The starting design is a helical minibinder of 77 residues, modelled against a DinB family protein.

Target sequence: MESMTLFKYSRTSSLILLSKLDESLWDIQPEHWPNNIRWLAGHVYAEAEGFMHDADHDYEITRPDWMPLFLDGSRPSEWEGDVPSKEEILEALREQEGRIETFFSEKLHHKASKVRDLNGMKLETVDSALQFITWHEGIHLGDIKSLRLATK

Starting binder: MPTFTEEDIERLAAVSGWSESRLAFFLRSFARNFGELSPEDKREFDRQLEASRRTGDASGLLAFLVKHYYEVARVRR

Modelled complex:
Amino acid sequence: MESMTLFKYSRTSSLILLSKLDESLWDIQPEHWPNNIRWLAGHVYAEAEGFMHDADHDYEITRPDWMPLFLDGSRPSEWEGDVPSKEEILEALREQEGRIETFFSEKLHHKASKVRDLNGMKLETVDSALQFITWHEGIHLGDIKSLRLATK
Amino acid sequence: MPTFTEEDIERLAAVSGWSESRLAFFLRSFARNFGELSPEDKREFDRQLEASRRTGDASGLLAFLVKHYYEVARVRR
């Protein structure tokens, strides 16, 4: 299975699940949960932008104003002012899939512009970054599913 | 650590099209990690902020902030 095919499957799976969840559920944060659905969806978007920008610095981060809301280390309890709607986040996720496929489809073997070091694992190629964001999305899809069950 | 006035925020909102509340949140996050910038980048920040205040045009300041935000935001990792 090609890494791009798995990325697209992962994104499609996330979009299907997220679209079924009414916006009224997106800010529910159950006791002992560190975040909510809105954060998880935005976090998938924001981290993918950051990892793929490090993979190729010509890939520009779209929506830089979203980064403080959603990057690792942020949390919904600290949000002030307006936050992106469900519709805005779904559109961003759809657009990101197309942008990543178009930009990187012929570049997977290229060396990363900046090698991310994740506790000794080095993302040395564009392909390794793409595989990492695919895995990362899968982890958070599981978080979204678990949070959905906990909001009953 | 840099301090942004209400007028600084208004000028940045005018050129970015971001809401003032989202911009204020962006700026607080940037300021929290300002110490991670190189001395050269800190001096460039000062120049861009002063130019924004002098001219009323925050375009250069916005470009600086966006260019450097991701670098400072990933300080945790």

All structures and outcomes here are computed, not measured: each edit is judged by how a structure prediction rates the resulting interface.

The binder docks mainly through helices 2 and 4. On helix 2, F25, F26 and S29 gather around target P68, while R22 forms salt bridges with target D65 and D82, and R28 with target E80. Binder S19 and S21 hydrogen-bond to target D82, and the binder's loop residue W18 covers target P64 and D65. On helix 4, V66 and Y69 rest on target P64, M67 and P68, Y70 sits among target G50, H53, I61 and L71, and R74 approaches target K114 and R116.

## Step 1: W18→F + R22→K

This pair is predicted to be severely damaging, and no reliable docking remains. Phenylalanine offers target P64 and D65 less surface than tryptophan. Lysine keeps the charge but lacks arginine's broad guanidinium group, which may be needed to span target D65 and D82.

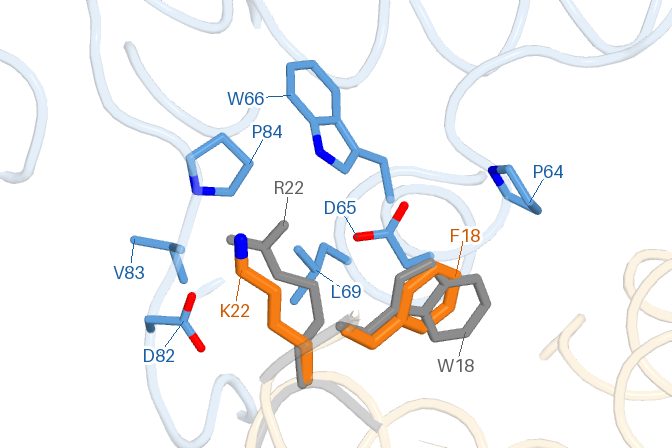
W18→F + R22→K overlaid on the earlier pose near target P64, D65 and D82, with old side chains gray, new ones orange and target residues blue. In every panel, a dashed line is a polar contact in that particular model; a bond that most other predictions lack is treated as absent in the text.

## Step 2: F25→A + Y69→R

The variant ranks far worse and cannot be placed with confidence. Alanine removes the ring lying against target P68, L69, E78 and W79, while arginine brings charge to a position facing nonpolar target M67 and P68. Either could undermine the packing.

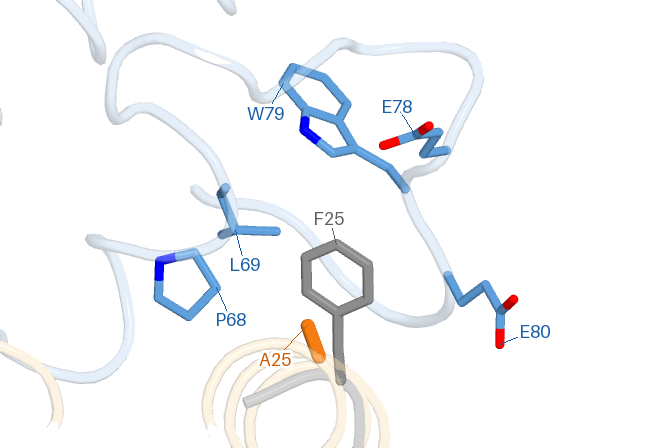
F25→A overlaid on the earlier pose, beside target P68, L69 and W79.

## Step 3: S19→E + R22→Q + R28→Y + S29→T

These edits bring a large predicted loss, leaving the pose uncertain. The arginines that paired with target D65, D82 and E80 become neutral, and glutamate replaces a hydrogen-bond partner of target D82. Poorer charge matching is a likely cause, though threonine also adds a branch beside target P68.

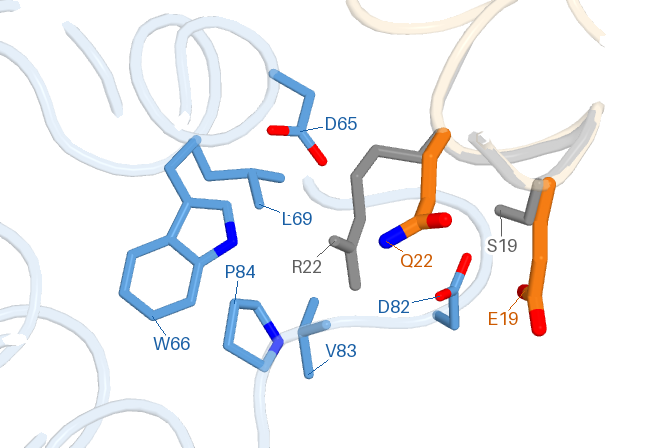
S19→E + R22→Q superimposed on the earlier pose, near target D65 and D82.

## Step 4: V66→S + R77→Q

The pair ranks better and becomes the incumbent. Serine touches target P64 as valine did, and the binder's last residue only grazes the target before and after. The benefit may be indirect: binder Y70 gains a hydrogen bond to target D54, and binder R22 and R74 settle against target D82 and R116, respectively.

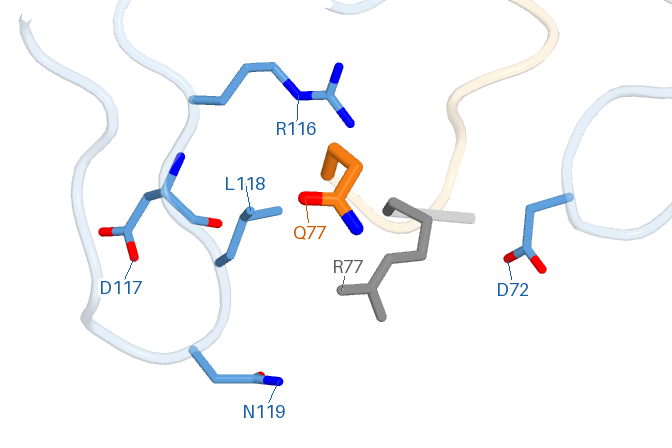
R77→Q near target D72, R116 and L118.

## Step 5: S29→N + N33→L + E71→D

This set is predicted to be advantageous and is carried forward. N29 keeps the contact with target P68, position 33 still has no lasting partner, and D71 lies near the like charge of target D54. These contacts do not explain the gain, although binder R22 adds a hydrogen bond to the backbone of target D82.

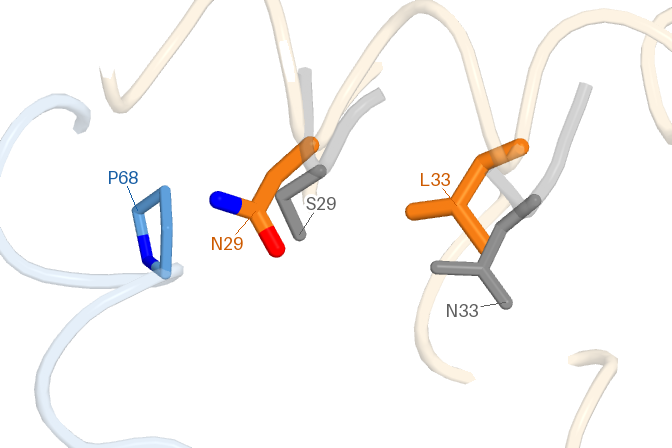
S29→N + N33→L, shown with target P68.

## Step 6: S19→G + Q77→L

The result is a large predicted loss. Leucine preserves glutamine's contact with target D72, but glycine gives up the hydrogen bond to target D82. That missing bond, perhaps with a more flexible loop, is the more plausible cause.

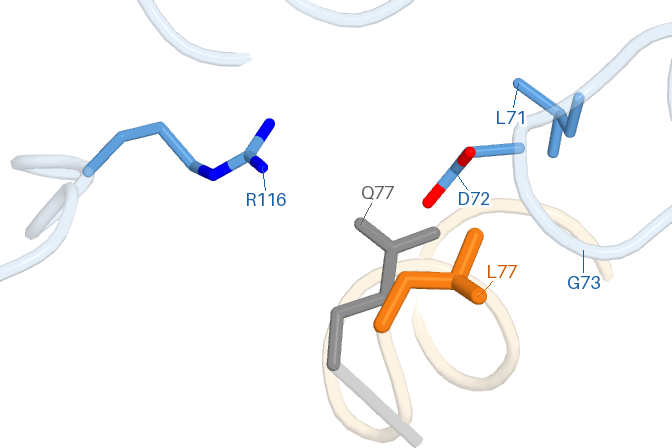
Q77→L beside target L71, D72 and R116.

## Step 7: S66→V + A73→R

This variant ranks worse than the incumbent. Valine still meets target P64, and arginine leans on target L71, which alanine only brushed. Meanwhile binder Y70 trades target L71 for M67, and binder F26 loses target P64 and D65. The longer arginine may be displacing the tyrosine.

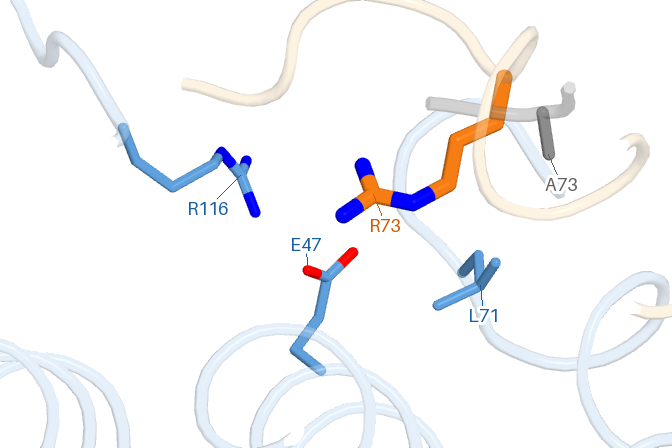
A73→R near target E47, L71 and R116.

## Step 8: F25→M + Q77→R

Together these are predicted to be strongly damaging. Methionine retains target P68 and L69 but no longer reaches E78, W79 or E80, and binder S21 and R22 lose their hydrogen bonds to the target's D82 backbone. R77 gains a salt bridge with target E47, though close to the positive target R116. The new bridge apparently cannot offset the losses along helix 2.

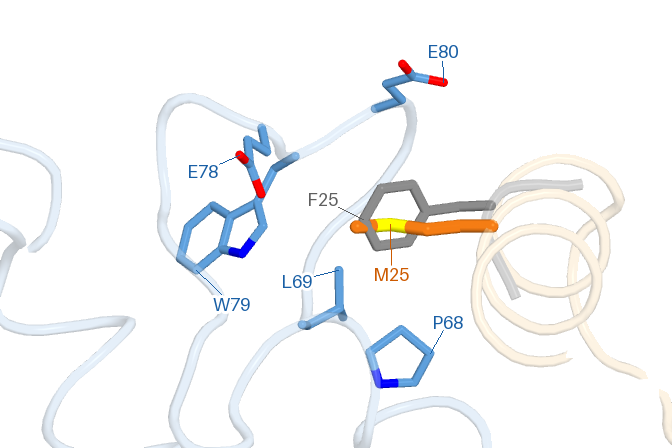
F25→M among target P68, L69, W79 and E80.

## Step 9: E10→R + K42→A

A predicted gain makes this the new incumbent. Neither position, on helices 1 and 3, holds a persistent target contact before or after, and binder R22 loses its hydrogen bond to the backbone of target D82. The contacts leave this result unexplained.

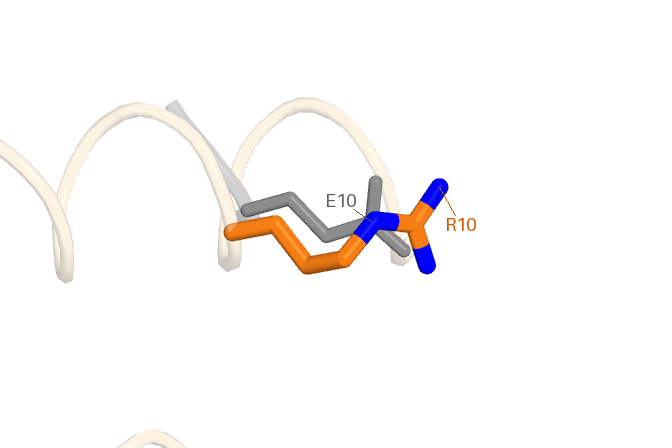
E10→R, with no target residue near enough to draw.

## Step 10: Y69→R + Y70→D + A73→L + Q77→R

The combination ranks far worse, with no dependable pose. It removes the tyrosine on target M67 and P68, and its neighbour that hydrogen-bonded to target G50, D54 and R116. Aspartate cannot fill the latter's space and may repel target D54. The effects of the other edits, near target L71 and D72, cannot be separated out.

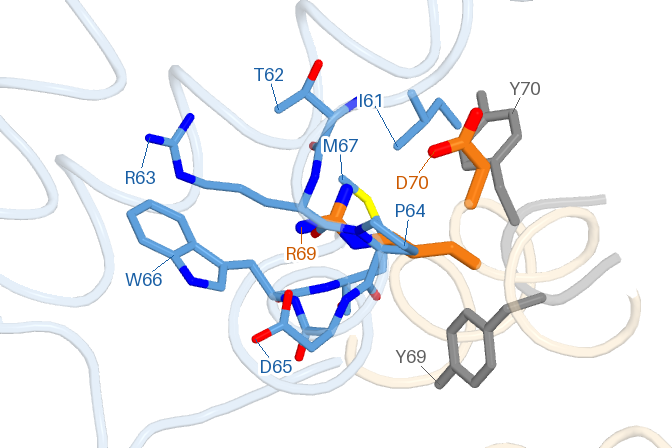
Y69→R + Y70→D overlaid on the earlier pose, near target I61, P64 and M67.

## Step 11: R28→H + N29→Y

Here the predicted loss is large, and the docking becomes uncertain. Histidine, shorter and mostly neutral, is unlikely to reproduce arginine's salt bridge with target E80. Tyrosine may be too bulky against target P68, where serine and asparagine both fit.

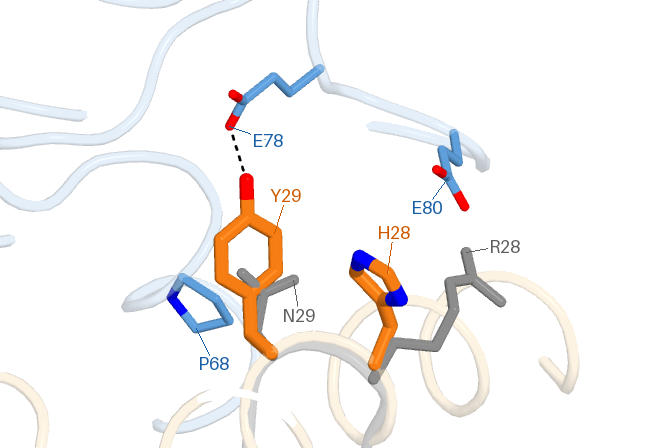
R28→H + N29→Y with target P68, E78 and E80.

## Step 12: I9→V + L23→A + V72→L + R76→A

These edits rank better and are all kept. None of the positions steadily engages the target in either design. Binder R22 regains its hydrogen bond to the backbone of target D82, while binder F25 loses target E78. Repacking within the binder is possible, but the contacts give no clear explanation.

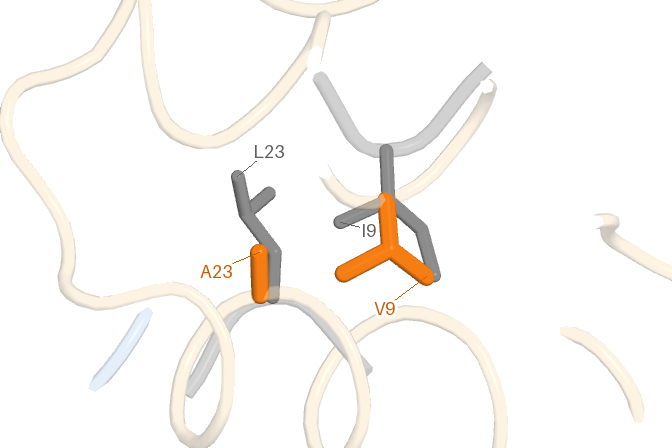
I9→V + L23→A, with no target residue within drawing range.

## Step 13: Y69→L + R74→H

The pair is predicted to be highly damaging. Leucine keeps target P68 but loses M67. Histidine hydrogen-bonds to target R116, yet gives up target K114 and the salt bridge that the incumbent's R74 makes with target D54. Binder Y70 also loses packing against target H53 and D54, suggesting that its neighbours help seat it.

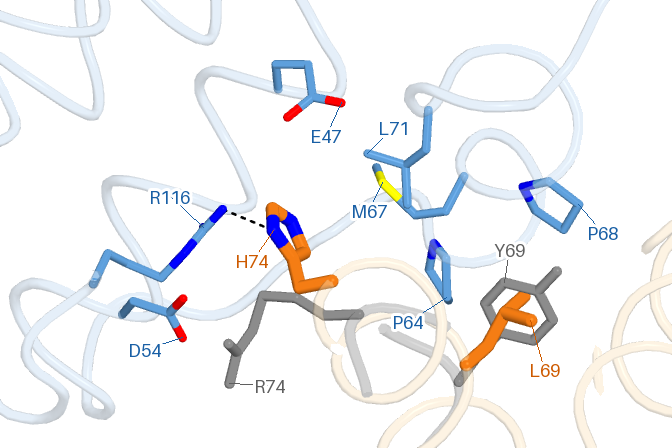
Y69→L + R74→H near target D54, M67, P68 and R116.

## Step 14: F25→L + D71→Q

This design ranks far worse. Glutamine replaces a like-charge encounter with a hydrogen bond to target D54, which looks helpful. Leucine, however, falls short of target W79 and E80, as methionine did. Binder S21 and Y70 also lose hydrogen bonds to target D82 and G50, respectively. Hydrophobicity alone seems insufficient at position 25.

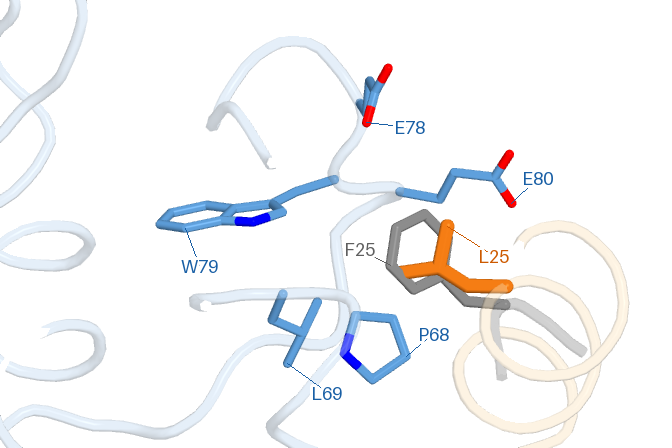
F25→L beside target P68, L69, W79 and E80.

## Step 15: S21→R + R22→M + F25→M + R74→L

A large predicted loss follows, and no convincing complex emerges. The edits remove the hydroxyl that bonded to target D82, the ring that reached target W79, and the arginines paired with target D54, D65 and D82. Nonpolar replacements probably suit those carboxylates poorly, but no single edit can be blamed.

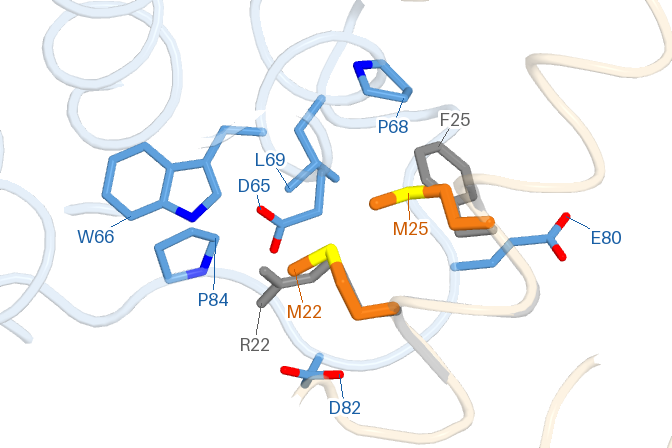
R22→M + F25→M superimposed on the earlier pose, near target D65, P68 and D82.

## Step 16: Y69→H + R74→K

The variant ranks far below the incumbent. Histidine, like leucine, holds target P68 but not M67. Lysine preserves the salt bridge with target D54 but stops packing against target K114, and binder Y70 again loses packing on target D54. Keeping a ring and a charge appears insufficient without the original reach and shape.

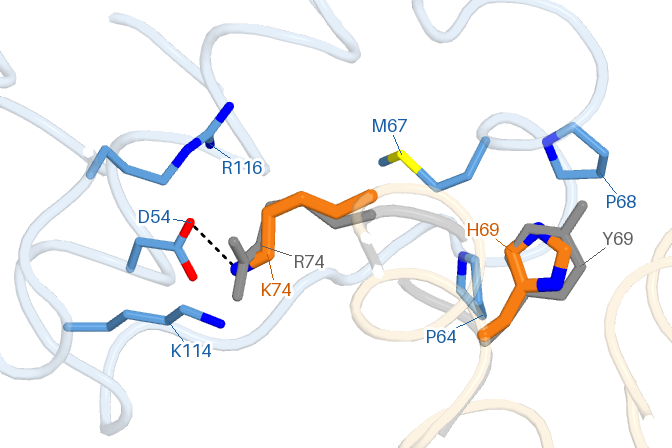
Y69→H + R74→K with target D54, M67, P68 and K114.

## Step 17: R22→K + F25→N + Y70→L + R74→K

This set is predicted to be severely damaging, and its placement is unreliable. Asparagine puts a small polar group where a ring covered target P68 and L69, and leucine cannot supply tyrosine's hydrogen bonds to target G50, D54 and R116. The lysines conserve charge but may meet the target's aspartates less well.

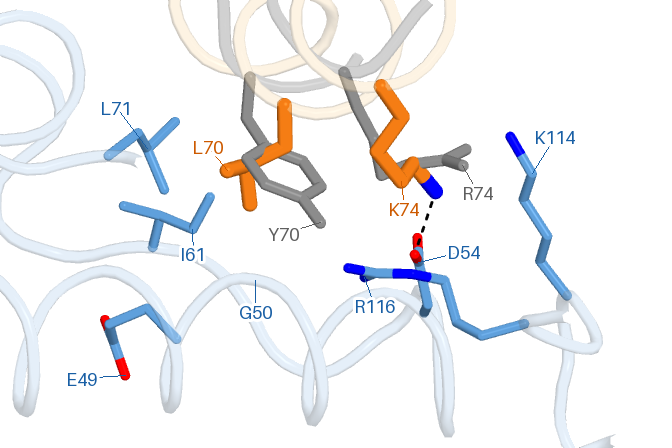
Y70→L + R74→K near target G50, D54, I61 and R116.

## What the predictions favor

The best design is the incumbent from step 12, which ranks far better than the start and has a confidently predicted interface. It carries I9→V + E10→R + L23→A + S29→N + N33→L + K42→A + V66→S + E71→D + V72→L + R76→A + R77→Q.

Final binder: MPTFTEEDVRRLAAVSGWSESRAAFFLRNFARLFGELSPEDAREFDRQLEASRRTGDASGLLAFLSKHYYDLARVAQ

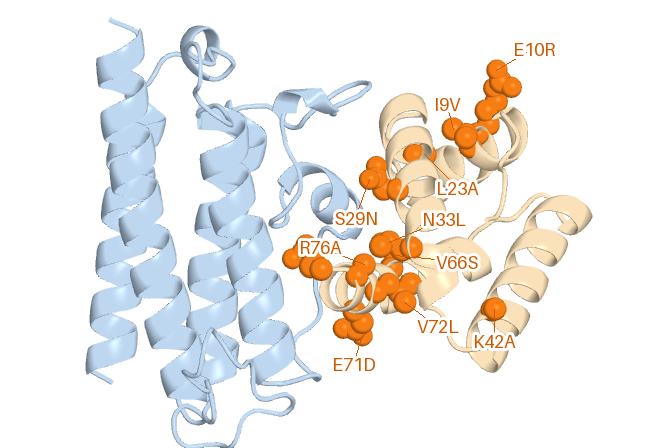
The final complex, with the target pale blue, the binder pale orange and side chains that differ from the start as orange spheres.

Every step combines edits, so preferences at single positions are inferences. Around binder helix 2, the predictions favor arginines at 22 and 28 facing target D65, D82 and E80, with serines at 19 and 21 hydrogen-bonding to target D82. They favor aromatic cover from W18, F25 and F26 over the target's P64 to L69 stretch, with F25 also reaching target W79 and E80, and a compact residue at 29.

On helix 4, they favor Y69 across target M67 and P68, Y70 packing and hydrogen-bonding at target G50 and D54, and R74 pairing with target D54.

The changes to avoid are shrinking the interface rings, replacing the salt-bridging arginines (even with lysine), placing an acid beside target D82, and probably adding bulk at binder positions 29 or 73. The predicted gains all come from edits at the rim of the interface or away from it, with the aromatic and charged core left in place.